# Side-chain swaps in a minibinder for aminopyrimidine aminohydrolase

The target is aminopyrimidine aminohydrolase from Kandleria.

Target sequence: MSQSLRRSDNLKFTDLLFKRVSVLWDNEVNNDFIVQMAKGVLDIERFKNYLMQDYFYLLDYLDILKKLKNMCVHECLSNHLDKMINETMHETYSVHVPYMNRVGITQKEIFNCKIKPVIKDYISYIKSVIEKHTMLGGAIALLQCSWGYAYVSEKAWKLYGNDEHSVYKDWFDAYSTGSYIDANQDWIDLINEMTRFLDTDQAEILCDIFVKCAQFENQFWNVL

Starting binder: MLEELVKKVAEAENVDEFREIGYDVAEDYGDELRDFFIRLLLAMGDEEKLEAALEVKSEDDYEEFVDIGTDAFEDDESFDAMIKLVRESA

Modelled complex:
Amino acid sequence: MSQSLRRSDNLKFTDLLFKRVSVLWDNEVNNDFIVQMAKGVLDIERFKNYLMQDYFYLLDYLDILKKLKNMCVHECLSNHLDKMINETMHETYSVHVPYMNRVGITQKEIFNCKIKPVIKDYISYIKSVIEKHTMLGGAIALLQCSWGYAYVSEKAWKLYGNDEHSVYKDWFDAYSTGSYIDANQDWIDLINEMTRFLDTDQAEILCDIFVKCAQFENQFWNVL
Amino acid sequence: MLEELVKKVAEAENVDEFREIGYDVAEDYGDELRDFFIRLLLAMGDEEKLEAALEVKSEDDYEEFVDIGTDAFEDDESFDAMIKLVRESA
């Protein structure tokens, strides 16, 4: 009788995803923008520009979540997408908008904000993934942003955070809440369930999607 | 930004004129008109109208964008706030 190797049961597809992007995510952790923000010394005008760019991004991200939900035939993923839609709406209107008001972003600045090309390209890429690689490809693309923010915010604050009273502390707190962490873990667990029987070619396609999304996020921090 | 569209809307004296400008330009500037209304609703923080505008599936339904976008500013207070923003951006 052949014994199943328990070690193969411990390896998860999301562990591979993490390994493929760990250098890119650590580059984000050490990005000048992120480091200065954690140290409380970032120029507030750079932060205001970031918040406005991210406001437009969150609306497109929400639209993509809804699009993916509408095409979804997998019950557990569909339920999780409902949760993510609600969390993203809460992030946008109950956390992000009040934050913009507190730092003095005006309606005129929002109305006239020029969206960075990297954001437009990133959104177009995610939409193309959904068209080509179905709901699973879309789920992988969207997981990267959510999980990446949790990783980067936690690690950067641990390494460089030194001012609990900084206006920038709220950014790091927003992505370390229990609900944010739990939502990411639920998503990771769901992806691991959905990818149990993934063949090598499909696994490489999904890894490439995840890496491409992380590359877009690296580019974004560099233009702020 | 749609500089030409902003200048046209800046001329509106009330919501009825704003709506008529929207319909008039929609045939030639449909995509720019959509961008204009999304930016306006974002800037003014009108969550309900913004979500309604984002749910419009075809950009060729520009009359629906005009209706949603102008209905957000039907009362005098909201119109005055909106038109001030537009005129400052012209």
């Amino acid at each position: 009788m052949s014994q199943s190797l328990r070690r193969s049961d411990n390896l998860k597809f999301t562990d591979l995803l993490f390994k493929r992007v760990s250098v890119l995510w650590d580059n984000e952790v050490n990005n000048d923008f992120i480091v200065q923000m954690a140290k409380g010394v970032l120029d507030i005008e750079r932060f205001k520009n970031y918040l406005m760019q991210d406001y437009f991004y969150l609306l497109d991200y929400l639209d993509i979540l809804k699009k993916l939900k509408n095409m979804c035939v997998h019950e557990c993923l569909s339920n999780h997408l409902d949760k993510m839609i609600n969390e993203t709406m809460h992030e946008t209107y109950s956390v992000h908008v009040p934050y913009m008001n507190r730092v003095g972003i005006t309606q005129k600045e929002i109305f006239n904000c020029k969206i960075k090309p990297v954001i437009k390209d990133y959104i177009s890429y995610i939409k193309s993934v959904i068209e080509k690689h179905t709901m699973l490809g879309g789920a992988i693309a969207l997981l990267q942003c959510s999980w990446g923010y949790a990783y980067v915010s936690e690690k950067a604050w641990k390494l460089y955070g030194n001012d609990e009273h900084s206006v920038y502390k709220d950014w790091f707190d927003a992505y370390s809440t229990g609900s944010y962490i739990d939502a990411n873990q639920d998503w990771i667990d769901l992806i691991n369930e959905m990818t149990r029987f993934l063949d090598t070619d499909q696994a490489e396609i999904l890894c490439d999607i995840f890496v491409k999304c992380a590359q877009f996020e690296n580019q974004f921090w560099n233009v702020l | 930004m749609l500089e030409e569209l902003v200048k046209k809307v800046a001329e509106a004296e009330n919501v009825d004129e704003f709506r008529e400008i929207g319909y008039d330009v929609a045939e030639d500037y449909g995509d720019e008109l959509r961008d204009f209304f999304i930016r306006l609703l974002l800037a003014m923080g009108d969550e309900e109208k913004l979500e309604a505008a984002l749910e419009v599936k075809s950009e060729d339904d520009y009359e629906e964008f005009v209706d949603i976008g102008t209905d957000a500013f039907e009362d005098d207070e909201s119109f005055d706030a909106m038109i001030k923003l537009v005129r400052e951006s012209a």

All structures and binding effects here are model predictions, and experiments might show something different.

1. What happens to binding when the binder carries A43R, replacing an alanine that sits against the target's Gln107, Ile110 and Phe111? Binding probably deteriorates sharply. The mutant finds no reliable placement on the target, likely because this snug spot has little room for a larger side chain.

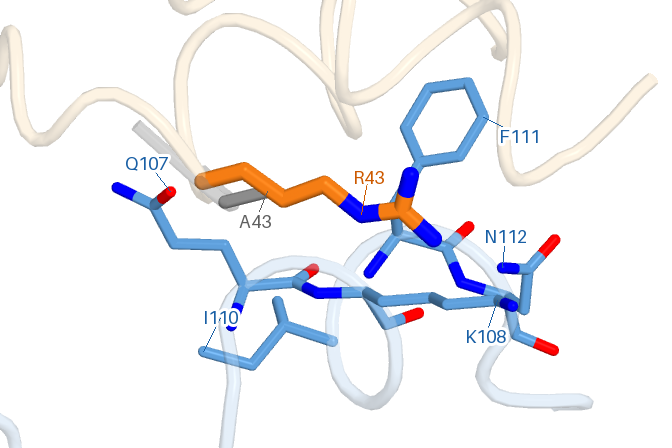
A43R overlaid on the earlier pose near target Gln107, Ile110 and Phe111, with the old side chain gray, the new one orange and target residues blue. In every panel, a dashed line is a polar contact in that particular model; a bond that most other predictions lack is treated as absent in the text.

2. Binder Leu42 rests on the target's Tyr55, Phe56 and Leu59, and its backbone hydrogen-bonds to Tyr55. Does the L42W mutant bind less well than the current lead, still the starting design? Yes, it is predicted to bind far less well. Tryptophan reaches target Met52, Tyr55, Met100 and Ile110 but gives up Phe56, Leu59 and the hydrogen bond. Its broad ring seems unable to sit where leucine does.

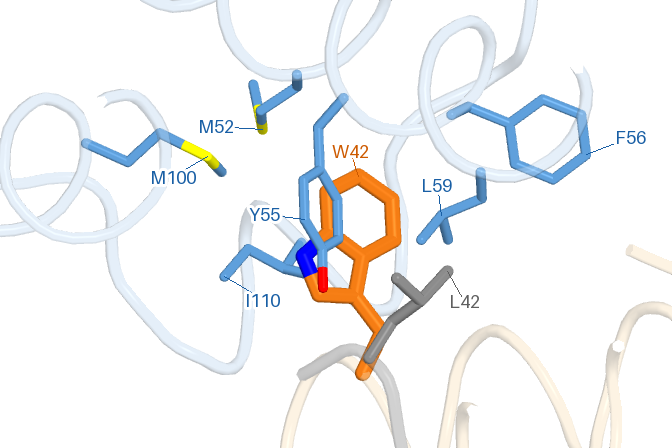
L42W among target Met52, Tyr55, Phe56, Leu59, Met100 and Ile110.

3. Is the binder worse with S89F, which replaces a serine that touches the target's Phe111 and hydrogen-bonds to its Asn112? Yes, much worse in the model, which yields no trustworthy complex. Phenylalanine has no hydroxyl to offer and may crowd this end of the interface.

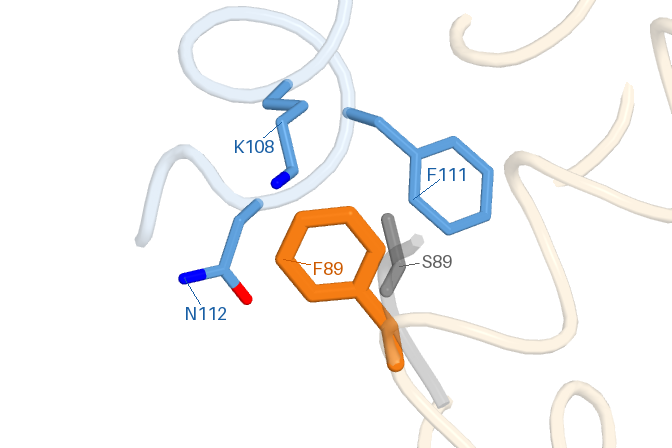
S89F beside target Lys108, Phe111 and Asn112.

4. What does A43T do, at the binder alanine lying against target Gln107, Ile110 and Phe111? Binding probably falls steeply, and no convincing docking emerges. Since both threonine and arginine fare badly, even a modest increase in size appears to be too much here.

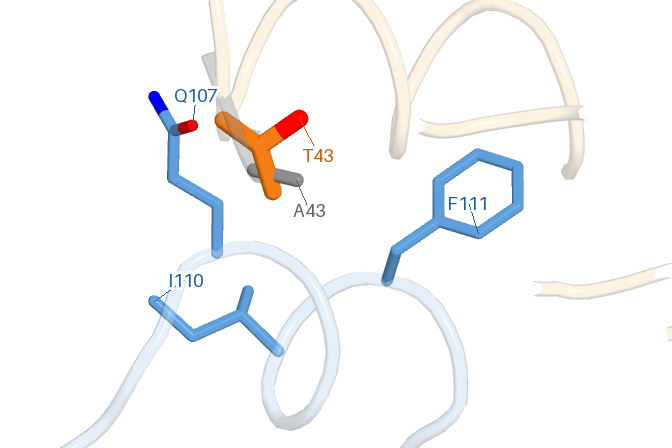
A43T beside target Gln107, Ile110 and Phe111.

5. Binder Leu85, in helix 6, leans on the target's Gln107, Lys108 and Phe111. Does L85Q bind less well than the current lead? Yes, the prediction is far weaker binding, with the binder's position left uncertain. A polar amide is presumably a poor substitute for leucine against an aromatic ring and the carbon stems of its neighbors.

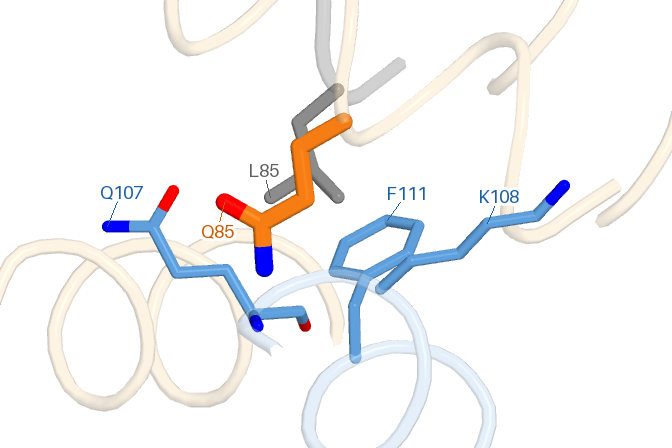
L85Q overlaid on the earlier pose near target Gln107, Lys108 and Phe111.

6. Is M44K, which swaps out a binder methionine resting on target Gln107, worse at binding? Yes, it is predicted to be worse. Lysine only grazes Gln107, and binder Leu42 slips off target Phe56 and Leu59 toward Ile110. A charged tip may settle here less readily than methionine, disturbing the packing of helix 3.

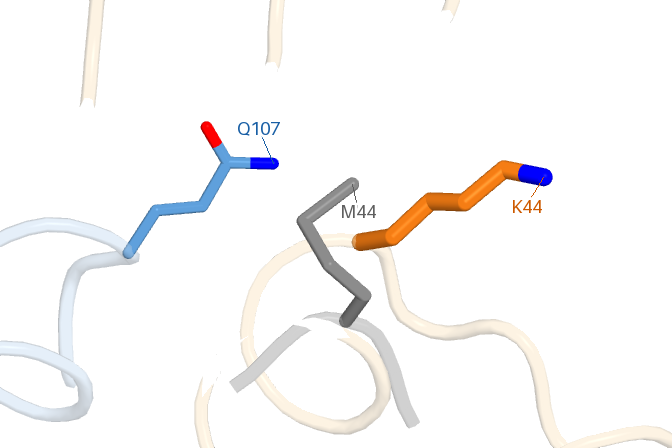
M44K next to target Gln107.

7. What happens with L85Y, at the binder leucine that meets target Gln107, Lys108 and Phe111? Binding probably suffers badly, and the model cannot place the mutant with any assurance. Together with the glutamine result, this suggests the site needs both leucine's nonpolar character and its moderate size.

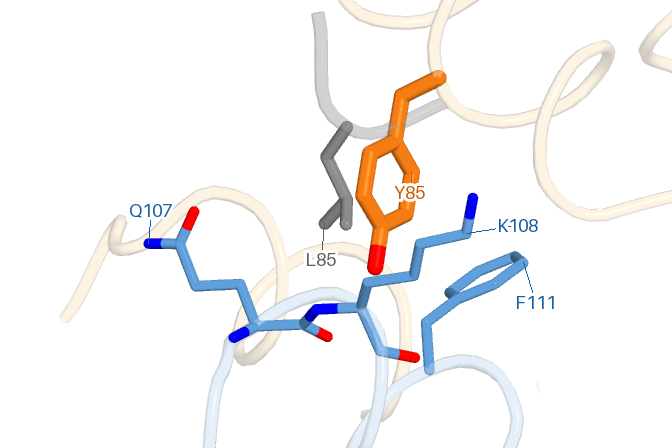
L85Y beside target Gln107, Lys108 and Phe111.

8. Binder Leu54, in helix 4, just brushes the target's Asp63. Does L54I bind less well than the current lead? Yes, computed binding is far poorer, and no dependable arrangement appears. So light a contact does not explain this, though isoleucine's branch next to the backbone may fit this part of the helix badly.

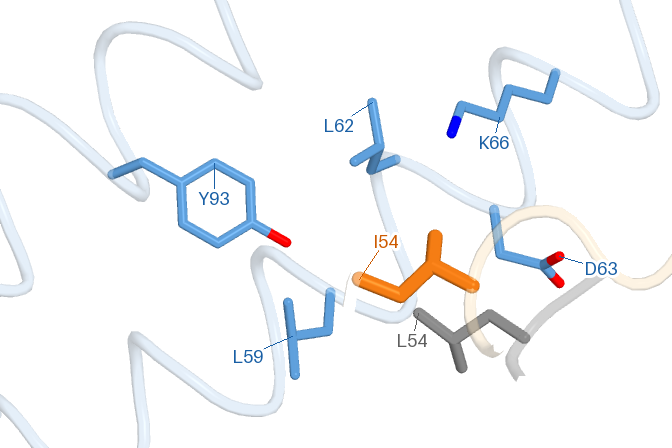
L54I near target Leu59, Leu62, Asp63, Lys66 and Tyr93.

9. Is binding worse with E88Q, at a binder glutamate whose backbone hydrogen-bonds to target Lys108? Yes, worse by prediction. Glutamine hardly reaches Lys108, and farther off, binder Glu51 loses its salt bridge to target Lys66 and its hydrogen bond to Tyr93. Although the original bond uses the backbone, the negative charge may help keep the lysine close.

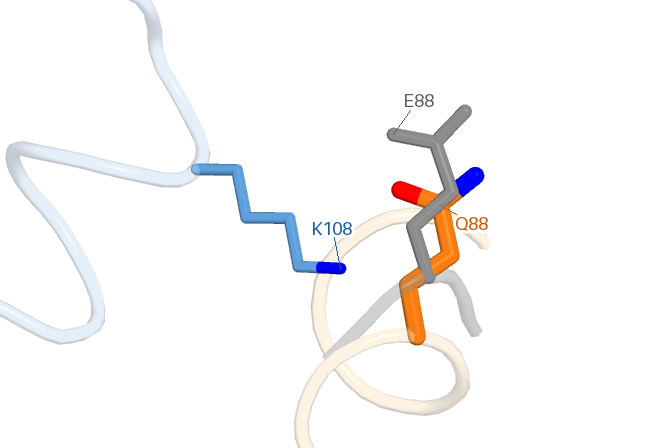
E88Q next to target Lys108.

10. What happens when the binder carries Y29E, replacing a loop tyrosine that makes no lasting contact with the target? Binding probably improves greatly, and this mutant becomes the current lead. Glutamate stays clear of the target too, but helix 4 changes partners. Binder Leu50 moves from target Leu59 and Tyr93 to Met89 and Thr92, while binder Glu51 trades its Lys66 salt bridge for contact with Met89. The effect looks indirect, perhaps through how the binder's helices settle, and the contacts do not establish its cause.

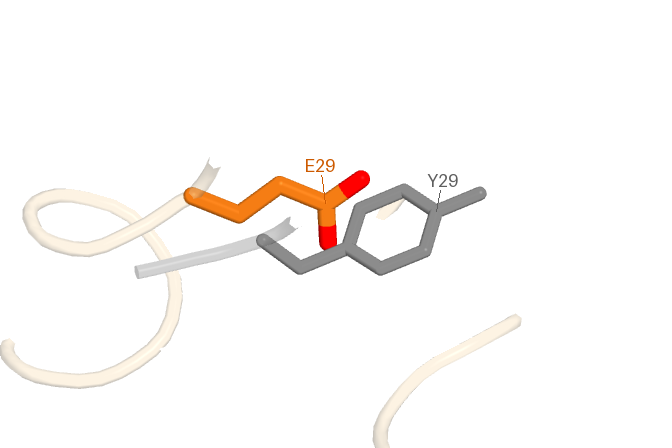
Y29E, with no target residue near enough to be drawn.

11. Binder Glu47 lies against target Tyr93. Does adding E47K make the current lead bind less well? Yes, far less well according to the model, which no longer settles on a credible complex. Glutamate can accept a hydrogen bond from a tyrosine hydroxyl, and losing that option may be the problem.

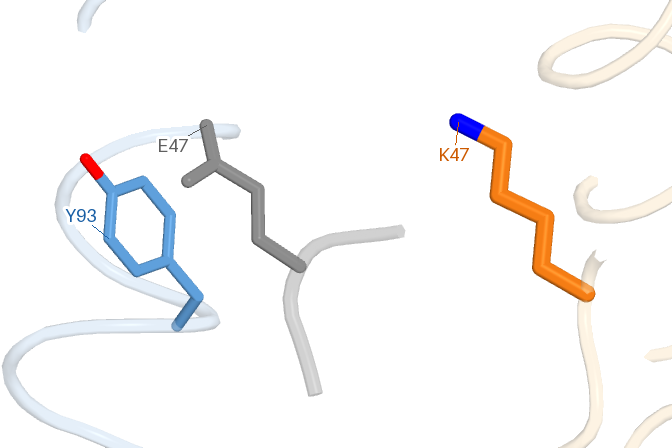
E47K overlaid on the earlier pose near target Tyr93.

12. Is the binder worse with E47I, a nonpolar swap at the same glutamate beside target Tyr93? Yes, it is expected to bind much worse, again without a clear docking position. Neither a positive nor a hydrophobic side chain stands in for glutamate, which suggests the acidic group itself matters.

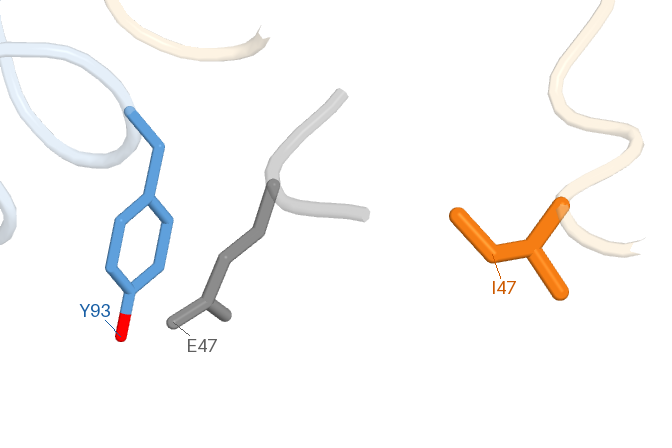
E47I overlaid on the earlier pose near target Tyr93.

13. What does A53V do, at a binder alanine that touches target Leu59 in the current lead? Binding probably drops a long way. Valine keeps no consistent hold on the target, binder Leu54 leaves Leu59, and binder Leu50 retreats from target Met89 and Thr92 back to Leu59. The extra bulk seems to undo the helix 4 arrangement that came with Y29E.

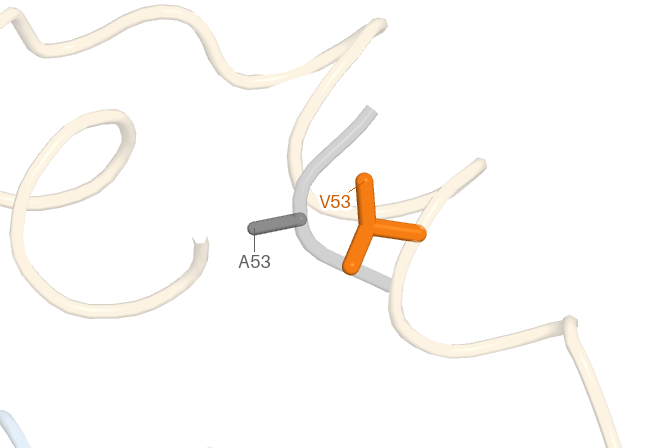
A53V with the old binder overlaid on the new pose and no target residue near enough to be drawn.

14. Binder Leu50 now rests on target Met89 and Thr92. Does L50I bind less well than the current lead? No, it is predicted to bind better, and it becomes the lead, keeping Y29E. Isoleucine holds those partners and adds target Tyr55 and Tyr93, while binder Leu54 also reaches Met89. Binder Lys57 is no longer close to the like-charged target Lys127. Better filling of the largely nonpolar patch probably outweighs two losses: binder Ala43's contact with target Phe111 and binder Glu55's salt bridge to target Lys66.

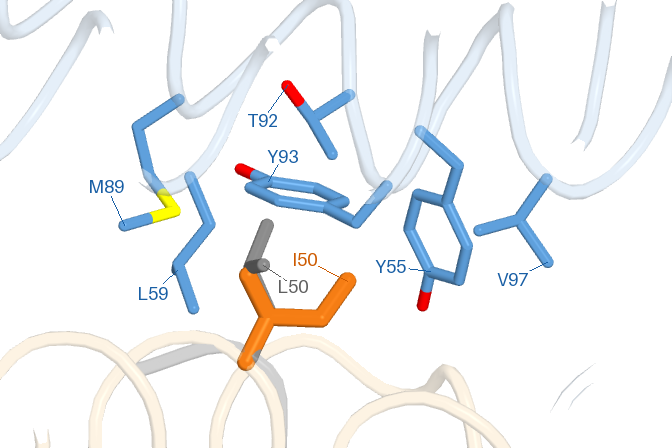
L50I among target Tyr55, Met89, Thr92 and Tyr93.

15. Is binding worse with L54M, at a binder leucine that now touches target Leu59, Leu62, Asp63, Lys66 and Met89? No, the two are comparable in the prediction, and the current lead stays. Methionine keeps Leu59, Leu62 and Lys66 but lets go of Asp63 and Met89, and binder Ser58 loses its hydrogen bond to Asp63. Flexible and unbranched near the backbone, methionine may adapt where isoleucine, tried in the starting design, does not.

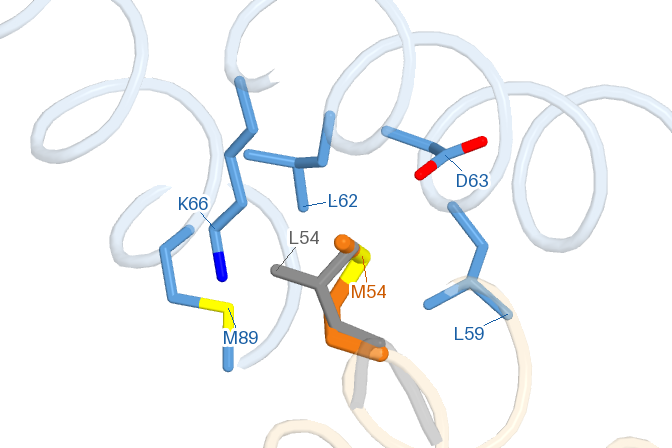
L54M among target Leu59, Leu62, Asp63, Lys66 and Met89.

The best design overall carries Y29E and L50I. It is predicted to bind far better than the start, with a confidently modelled interface.

Final binder: MLEELVKKVAEAENVDEFREIGYDVAEDEGDELRDFFIRLLLAMGDEEKIEAALEVKSEDDYEEFVDIGTDAFEDDESFDAMIKLVRESA

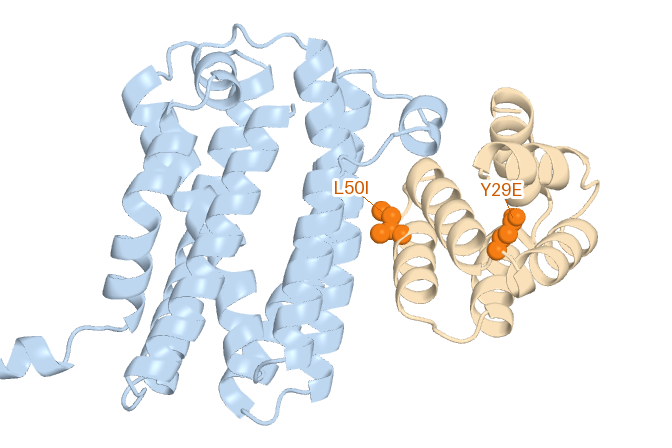
The final complex, with the target pale blue, the binder pale orange and the side chains that differ from the start as orange spheres.

What does this target want from a binder? The predictions favor close nonpolar packing in two areas. In one, binder Val6, Phe36, Arg39, Leu40, Leu85 and Ser89 surround target Phe111, with Arg39 also hydrogen-bonding to the backbone of Phe111 and Cys113. In the other, binder Leu42, Ile50, Ala53 and Leu54 cover the surface formed by target Tyr55, Phe56, Leu59, Leu62, Met89 and Tyr93. Polar links complete the interface, joining binder Glu47 to target Tyr93, Lys57 to Asp60, Ser58 to Asp63 and Lys66, and Glu88 to Lys108.

Among the residues tried in the binder, the predictions favor alanine at 43 and 53, serine at 89, leucine at 42 and 85, methionine at 44, isoleucine at 50, and leucine or methionine at 54. They also favor glutamate at 47, at 88 and, away from the interface, at 29. They count against enlarging the small residues, putting aromatic rings at 42 or 85, adding polarity at 44 or 85, using isoleucine at 54, and removing the negative charge at 47 or 88.